# Fitting a minibinder to the strands of MinC

The starting design is an 86-residue minibinder that pairs one of its strands with the backbone of its target, MinC, a protein that helps bacteria position their division site.

Target sequence, from Pseudomonadota MinC: MVLAMVNMGAEVVADGNIHVYAPLRGKAMAGASGNTQARIFSLCLEPELISIAGVYRTSENPLAKNIQGKPAQVRLSDDGQEKLLFEALNA

Starting design: SSVSAIFILVDEDGRLLLVLANGRHLIGISGPFDNVEELMRALRRQGVRISRREAERAIRHIRALRRLSPREKRELIRAVRRAARR

In silico complex, binder last:
Amino acid sequence: MVLAMVNMGAEVVADGNIHVYAPLRGKAMAGASGNTQARIFSLCLEPELISIAGVYRTSENPLAKNIQGKPAQVRLSDDGQEKLLFEALNA
Amino acid sequence: SSVSAIFILVDEDGRLLLVLANGRHLIGISGPFDNVEELMRALRRQGVRISRREAERAIRHIRALRRLSPREKRELIRAVRRAARR
């Protein structure tokens, strides 16, 4: 659980879930030991790097407008493709 | 700053990142690399030395990766073992 901002250049790494009750602007690596069920949550999702169980995305690929800078969660899809799914929490 | 963990990240296009860490502290991120061979060369140039336990953790991480072939995993595991102390 993280209660402070994760600013650019800051990092959070965990084997399980990562909950950032603040803006997440840096790097977050959940499920680092291979837990594909790990999730990342942030009140303001603007990451430099996001990863779950070794699947990553960087800010090089912009997030959708309904996700970027808003409350959101991140998980891996359950369909065998293991894509990062970004889900708005105010929908 | 000594490395104690190696993570390999893969995006949807198959591009790779090499992440070196000490515990939860990130020491460096290298890449993106287009293939395992480039990543392995980068790991070698870094001169990384880790314990057997740390290597076993890195190997478990590599085995769990879903976006790499069995051949690619075997090559990465071999490279991690070379980084392990005797």

Binder V10 makes the pairing through backbone hydrogen bonds with target G54 and Y56, while binder L9, D11 and L17 gather around that tyrosine. Binder F7 rests against target M29 and A32, and the third strand lies across target E11, V13 and K27. Farther along, binder H61 reaches target A32, and a loop meets target Q81 and E82.

All structures and binding outcomes here are computational estimates, and none has been measured. Each variant is built from the best design so far, the reference, and its replacements are kept only if it outperforms that design. Residues belong to the binder unless marked as the target's.

## The first strand and its surroundings

What happens with I to T at position 8 and V to S at position 10?

Result: Predicted binding is greatly reduced. In the reference, I8 only grazes target G54, while V10 supplies the strand pairing. The variant cannot be placed reliably on MinC. Serine retains the necessary backbone groups, but two polar replacements may destabilize the strand that presents them.

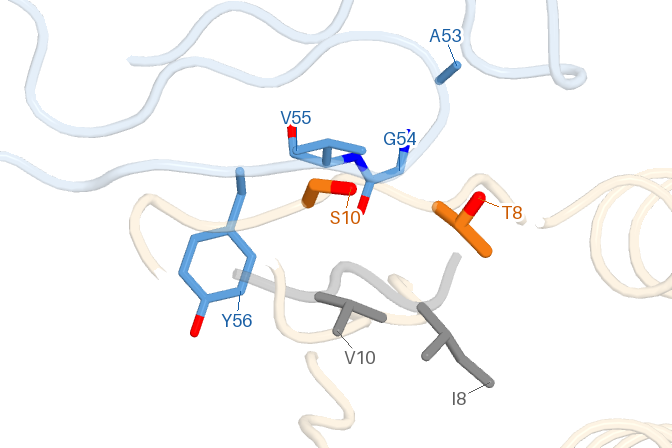
The replacements at positions 8 and 10 are overlaid on the reference pose, with old side chains gray, new ones orange, and target A53, G54, V55 and Y56 blue. Dashes in these pictures mark polar contacts in a single prediction; the discussion ignores those that don't recur across predictions.

How about I to D at position 8 with R to K at position 66?

Result: This variant is far inferior by the score. R66 forms a salt bridge with target E82 in the reference, but no dependable arrangement emerges afterward. Lysine preserves the charge, so aspartate in a hydrophobic strand seems the likelier problem, although neither is tested alone.

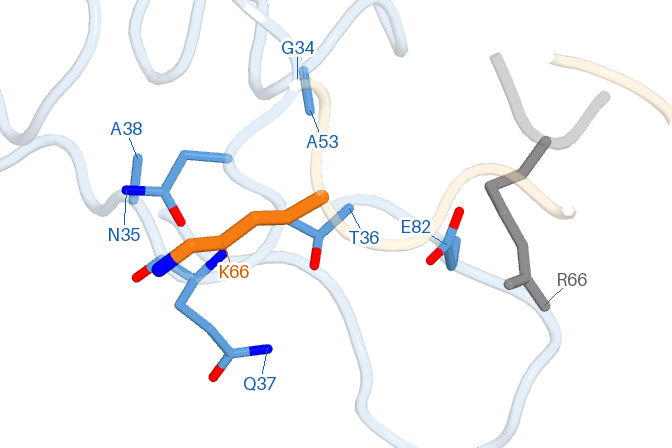
R to K at position 66 is overlaid on the reference pose near target G34, A53 and E82.

What does F to W at position 7 do?

Result: Predicted binding is essentially unchanged, and F7 stays. Both rings lie against target M29 and A32. R24 gains contact with target V13 and a salt bridge to target D15, while H61 loses its hydrogen bond to target A32, so gains and losses may cancel.

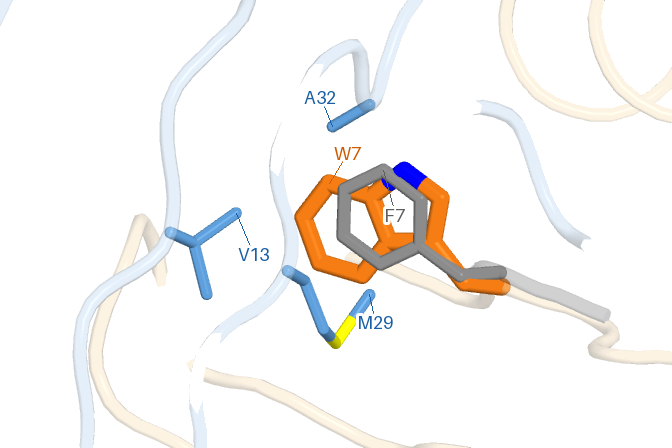
F to W at position 7 appears beside target V13, M29 and A32.

## Across the sheet and the second helix

How does the design respond to L to I at position 26 and H to F at position 61?

Result: The pair is predicted to improve binding and enters the reference. I26 touches target E11, V13 and K27, just as leucine does. Position 61 trades its hydrogen bond for packing against target A32, S33, G34, A53 and G54. Such small loop residues leave backbone accessible to a flat ring, a plausible source of the gain, though the two replacements are not separated.

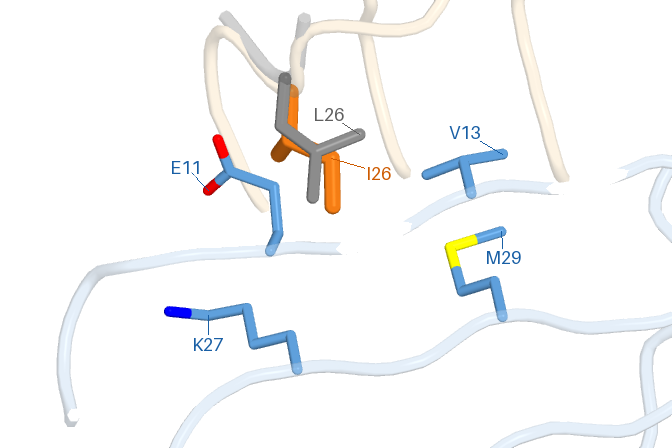
L to I at position 26 is shown with target E11, V13, K27 and M29.

What follows from L to Q at position 17 and L to I at position 65?

Result: The variant is a much poorer predicted binder. In the reference, L17 leans on target Y56 and L65 on target G54; the variant's placement is uncertain. A polar amide may suit the tyrosine ring less well, or isoleucine's branching may disturb the loop.

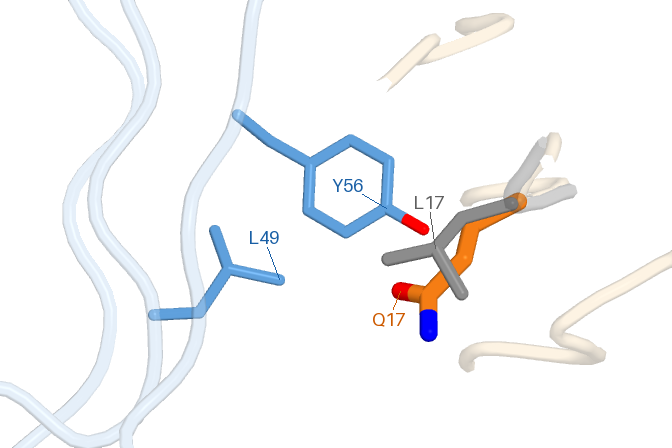
L to Q at position 17 appears with target L49 and Y56.

What is the effect of R to L at position 15?

Result: Predicted binding falls sharply. The hydrogen bond from this position's backbone to target Y56 survives. L9 loses target L49, but new packing appears at target V13 and M29, so the contacts do not readily explain so large a drop.

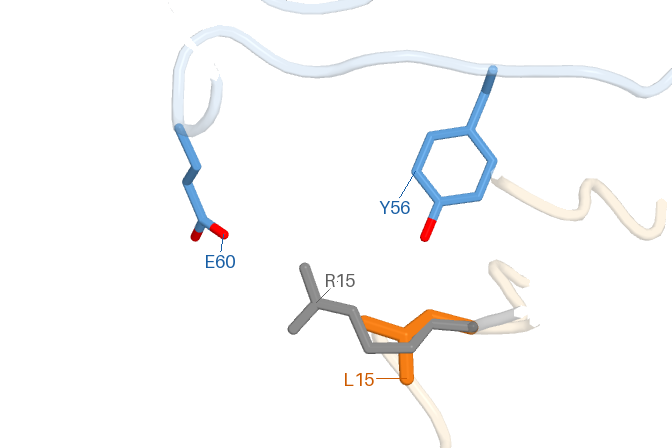
R to L at position 15 is drawn beside target Y56 and E60.

How do L to I at position 9 and R to S at position 67 fare?

Result: They are predicted to impair binding severely. I9 keeps target G54 and Y56 but no longer reaches target L49. S67 has no lasting contact, whereas R67 hydrogen bonds to the backbone of target Q81 and E82. Either loss of reach could matter.

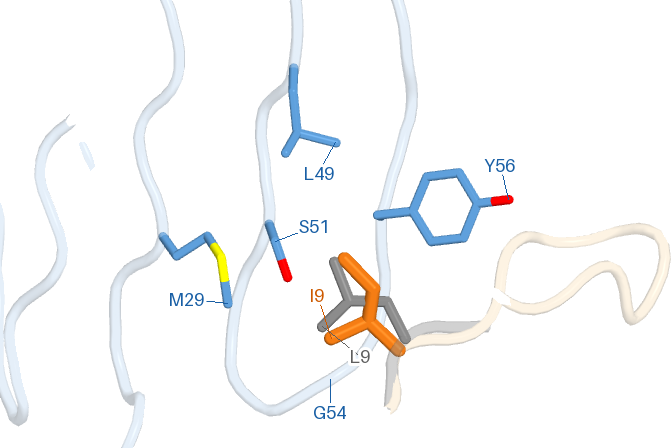
L to I at position 9 is shown among target M29, L49, S51, G54 and Y56.

What does F to W at position 7 do in the current reference?

Result: It is superior by the score, so W7 joins I26 and F61 in the reference. Tryptophan keeps target M29 and A32, extends to target V13 and hydrogen bonds to the backbone of target A32. Its ring NH offers a donor that phenylalanine lacks. H61 bonds to that same target residue in the starting design, so its removal may explain why tryptophan helps only now.

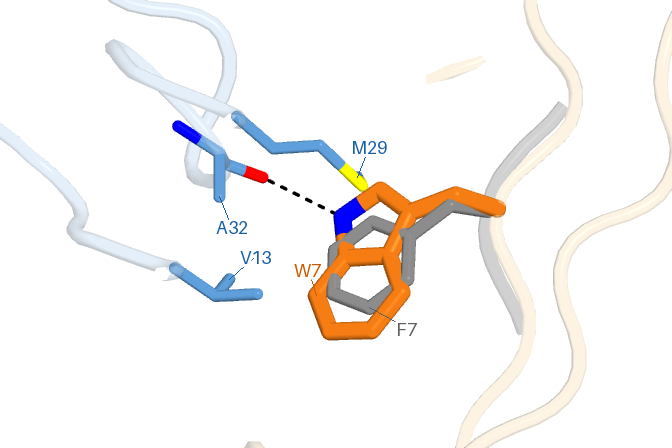
F to W at position 7 is drawn with target V13, M29 and A32.

## The loops and their arginines

What comes of L to F at position 17 and R to E at position 24?

Result: Predicted binding is much reduced. In the reference, L17 touches target Y56, while R24 touches target V13 and pairs with the negatively charged target D15. The variant has no trustworthy docking. Glutamate could repel that aspartate, and phenylalanine could crowd the tyrosine.

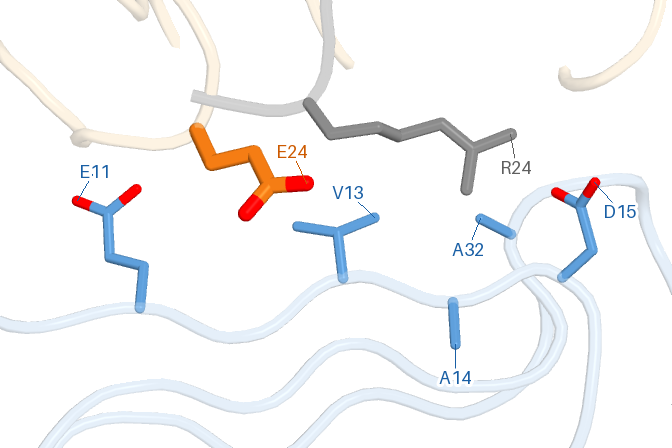
R to E at position 24 appears near target E11, V13 and D15.

And R to F at position 67?

Result: The two designs are about level by the score, so R67 remains. Phenylalanine keeps contact with target V55 but gives up the hydrogen bonds to target Q81 and E82. Those bonds seem dispensable when a large side chain still covers the valine.

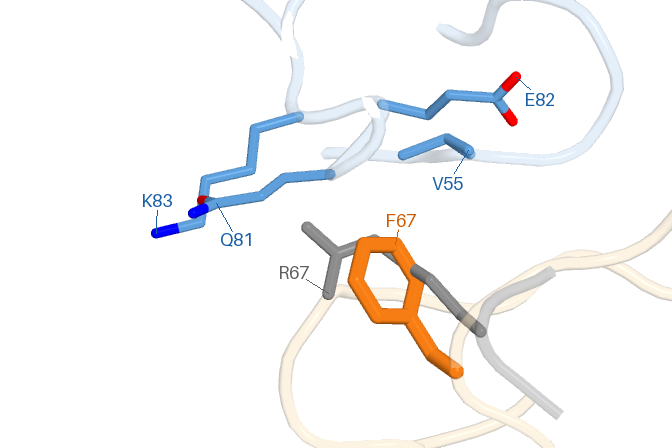
R to F at position 67 is shown with target V55, Q81, E82 and K83.

What about R to I at position 66?

Result: This replacement is predicted to impair binding greatly. R66 lies against target E82 in the reference, and with isoleucine the complex is no longer modelled with confidence. A long, positive side chain probably suits this acidic neighbor better than a branched hydrocarbon.

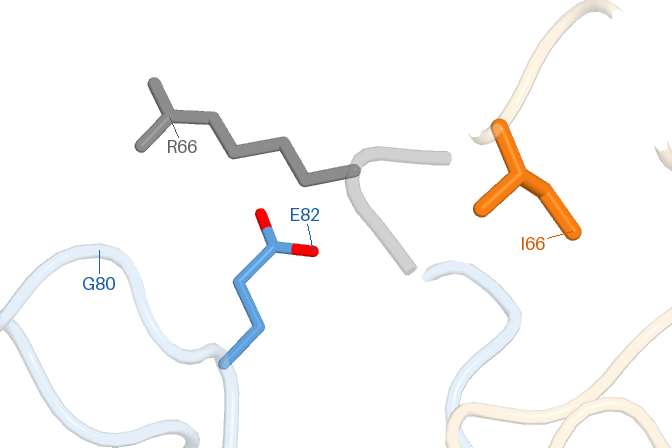
R to I at position 66 is overlaid on the reference pose beside target G80 and E82.

## Around target Y56 and L49

How does L to W at position 16 turn out?

Result: It gives a far poorer predicted binder. Both side chains merely brush target Y56, but F61 loses target S33 and L65 loses target G54. The bulky ring may act indirectly, shifting the binder's helix and loop.

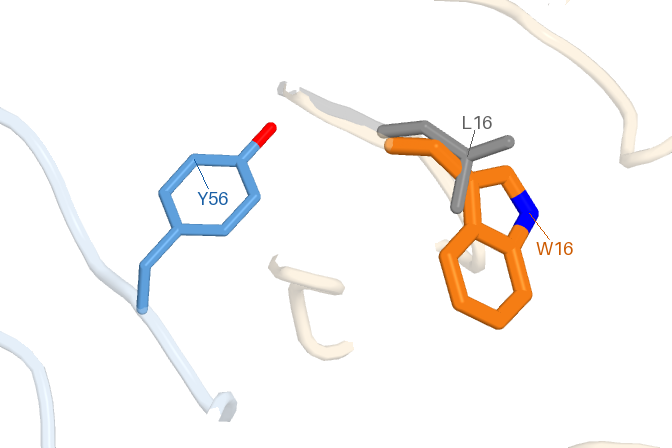
L to W at position 16 is drawn with target Y56.

What happens with L to A at position 9?

Result: Predicted binding is reduced. Alanine retains target G54 and Y56 but loses target L49. L17 picks up that contact, and R24 and I26 pair their backbones with target V13 and E11, apparently without making up for the missing leucine.

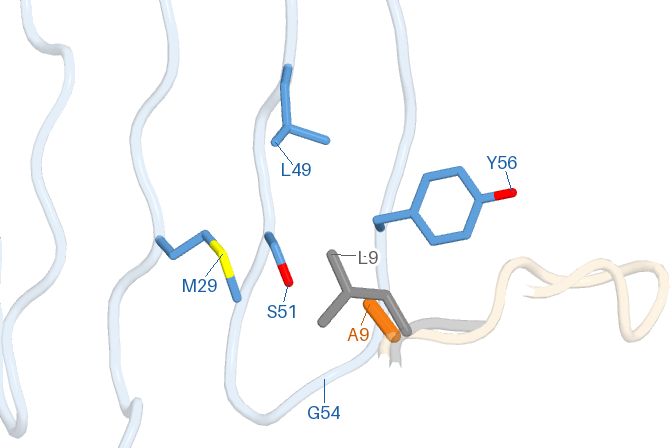
L to A at position 9 appears among target M29, L49, S51, G54 and Y56.

What do D to Y at position 11 and I to Y at position 29 do together?

Result: The variant is inferior by the score. Y11 keeps target Y56, adds target R57 and hydrogen bonds to target N61. Y29 keeps target K27 and adds target L49 and T58. However, the backbone hydrogen bonds from R15 to target Y56 and from I26 to target E11 disappear, which may outweigh the added packing.

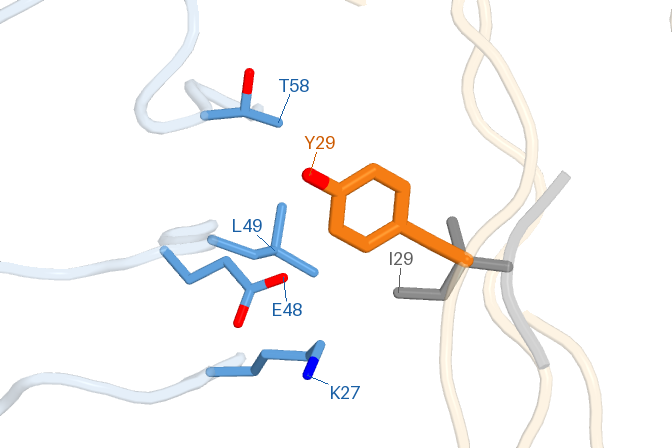
I to Y at position 29 is shown with target K27, E48, L49 and T58.

How does L to F at position 9 fare?

Result: Predicted binding drops steeply. Leucine fits against target L49, G54 and Y56, whereas the variant finds no convincing position on MinC. The rigid ring may be too wide for this space.

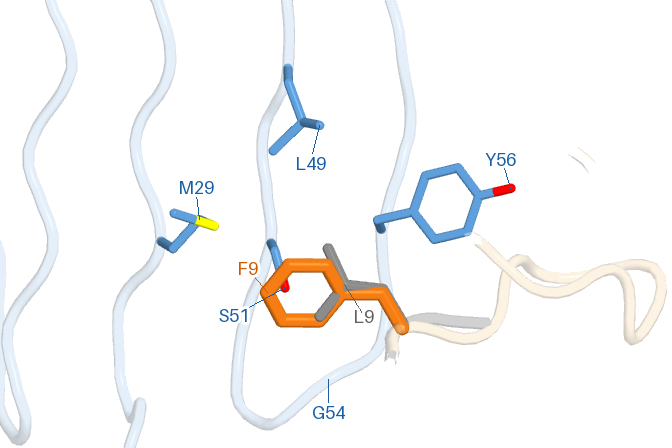
L to F at position 9 is drawn with target M29, L49, S51, G54 and Y56.

What does D to Y at position 11 do alone?

Result: It is far inferior by the score. Y11 again adds target R57 and N61, and R15 again loses its bond to target Y56, tying that loss to position 11. The milder decline of the double replacement suggests that Y29 partly compensates, though it is never tried alone.

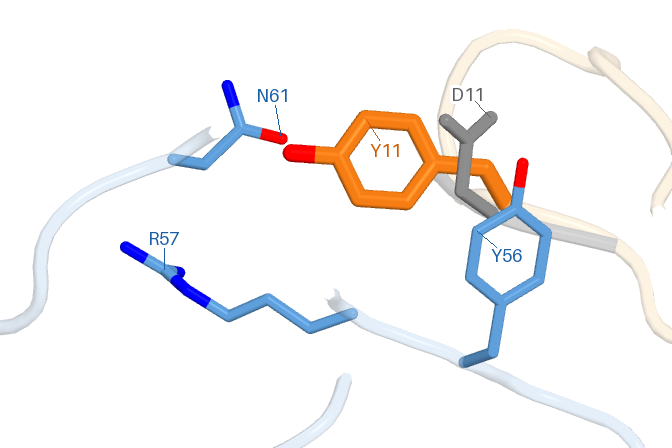
D to Y at position 11 appears beside target Y56, R57 and N61.

## The whole interface

The best design carries F to W at position 7, L to I at position 26 and H to F at position 61. It is a far better predicted binder than the start, with a confidently modelled interface.

Final design: SSVSAIWILVDEDGRLLLVLANGRHIIGISGPFDNVEELMRALRRQGVRISRREAERAIRFIRALRRLSPREKRELIRAVRRAARR

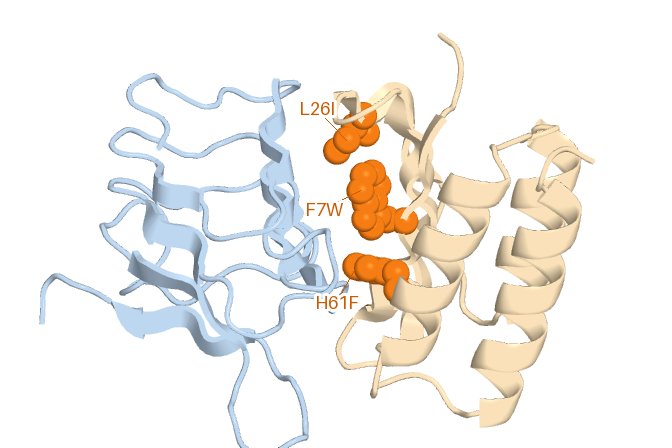
The final complex shows MinC in pale blue and the binder in pale orange, with the changed side chains W7, I26 and F61 as orange spheres.

The predictions favor a hydrophobic strand paired through V10 with target G54 and Y56. Beside it, leucine at position 9 reaches target L49 and outperforms both alanine and phenylalanine. Around target A32, they favor two aromatic residues together: F61 covering the small loop residues and W7 adding a hydrogen bond. Aliphatic L17 and I26 cover target Y56 and V13, while R24 and R66 face the acidic target D15 and E82. Position 67 accepts arginine or phenylalanine.

They argue against polar replacements at positions 8 and 10, at least in the combinations tried, against large rings at 9, 11 and 16, and against aliphatic substitutes for R15 or R66. On this surface, extra contact appears useful only when the core packing and the hydrogen bonds around target Y56 survive.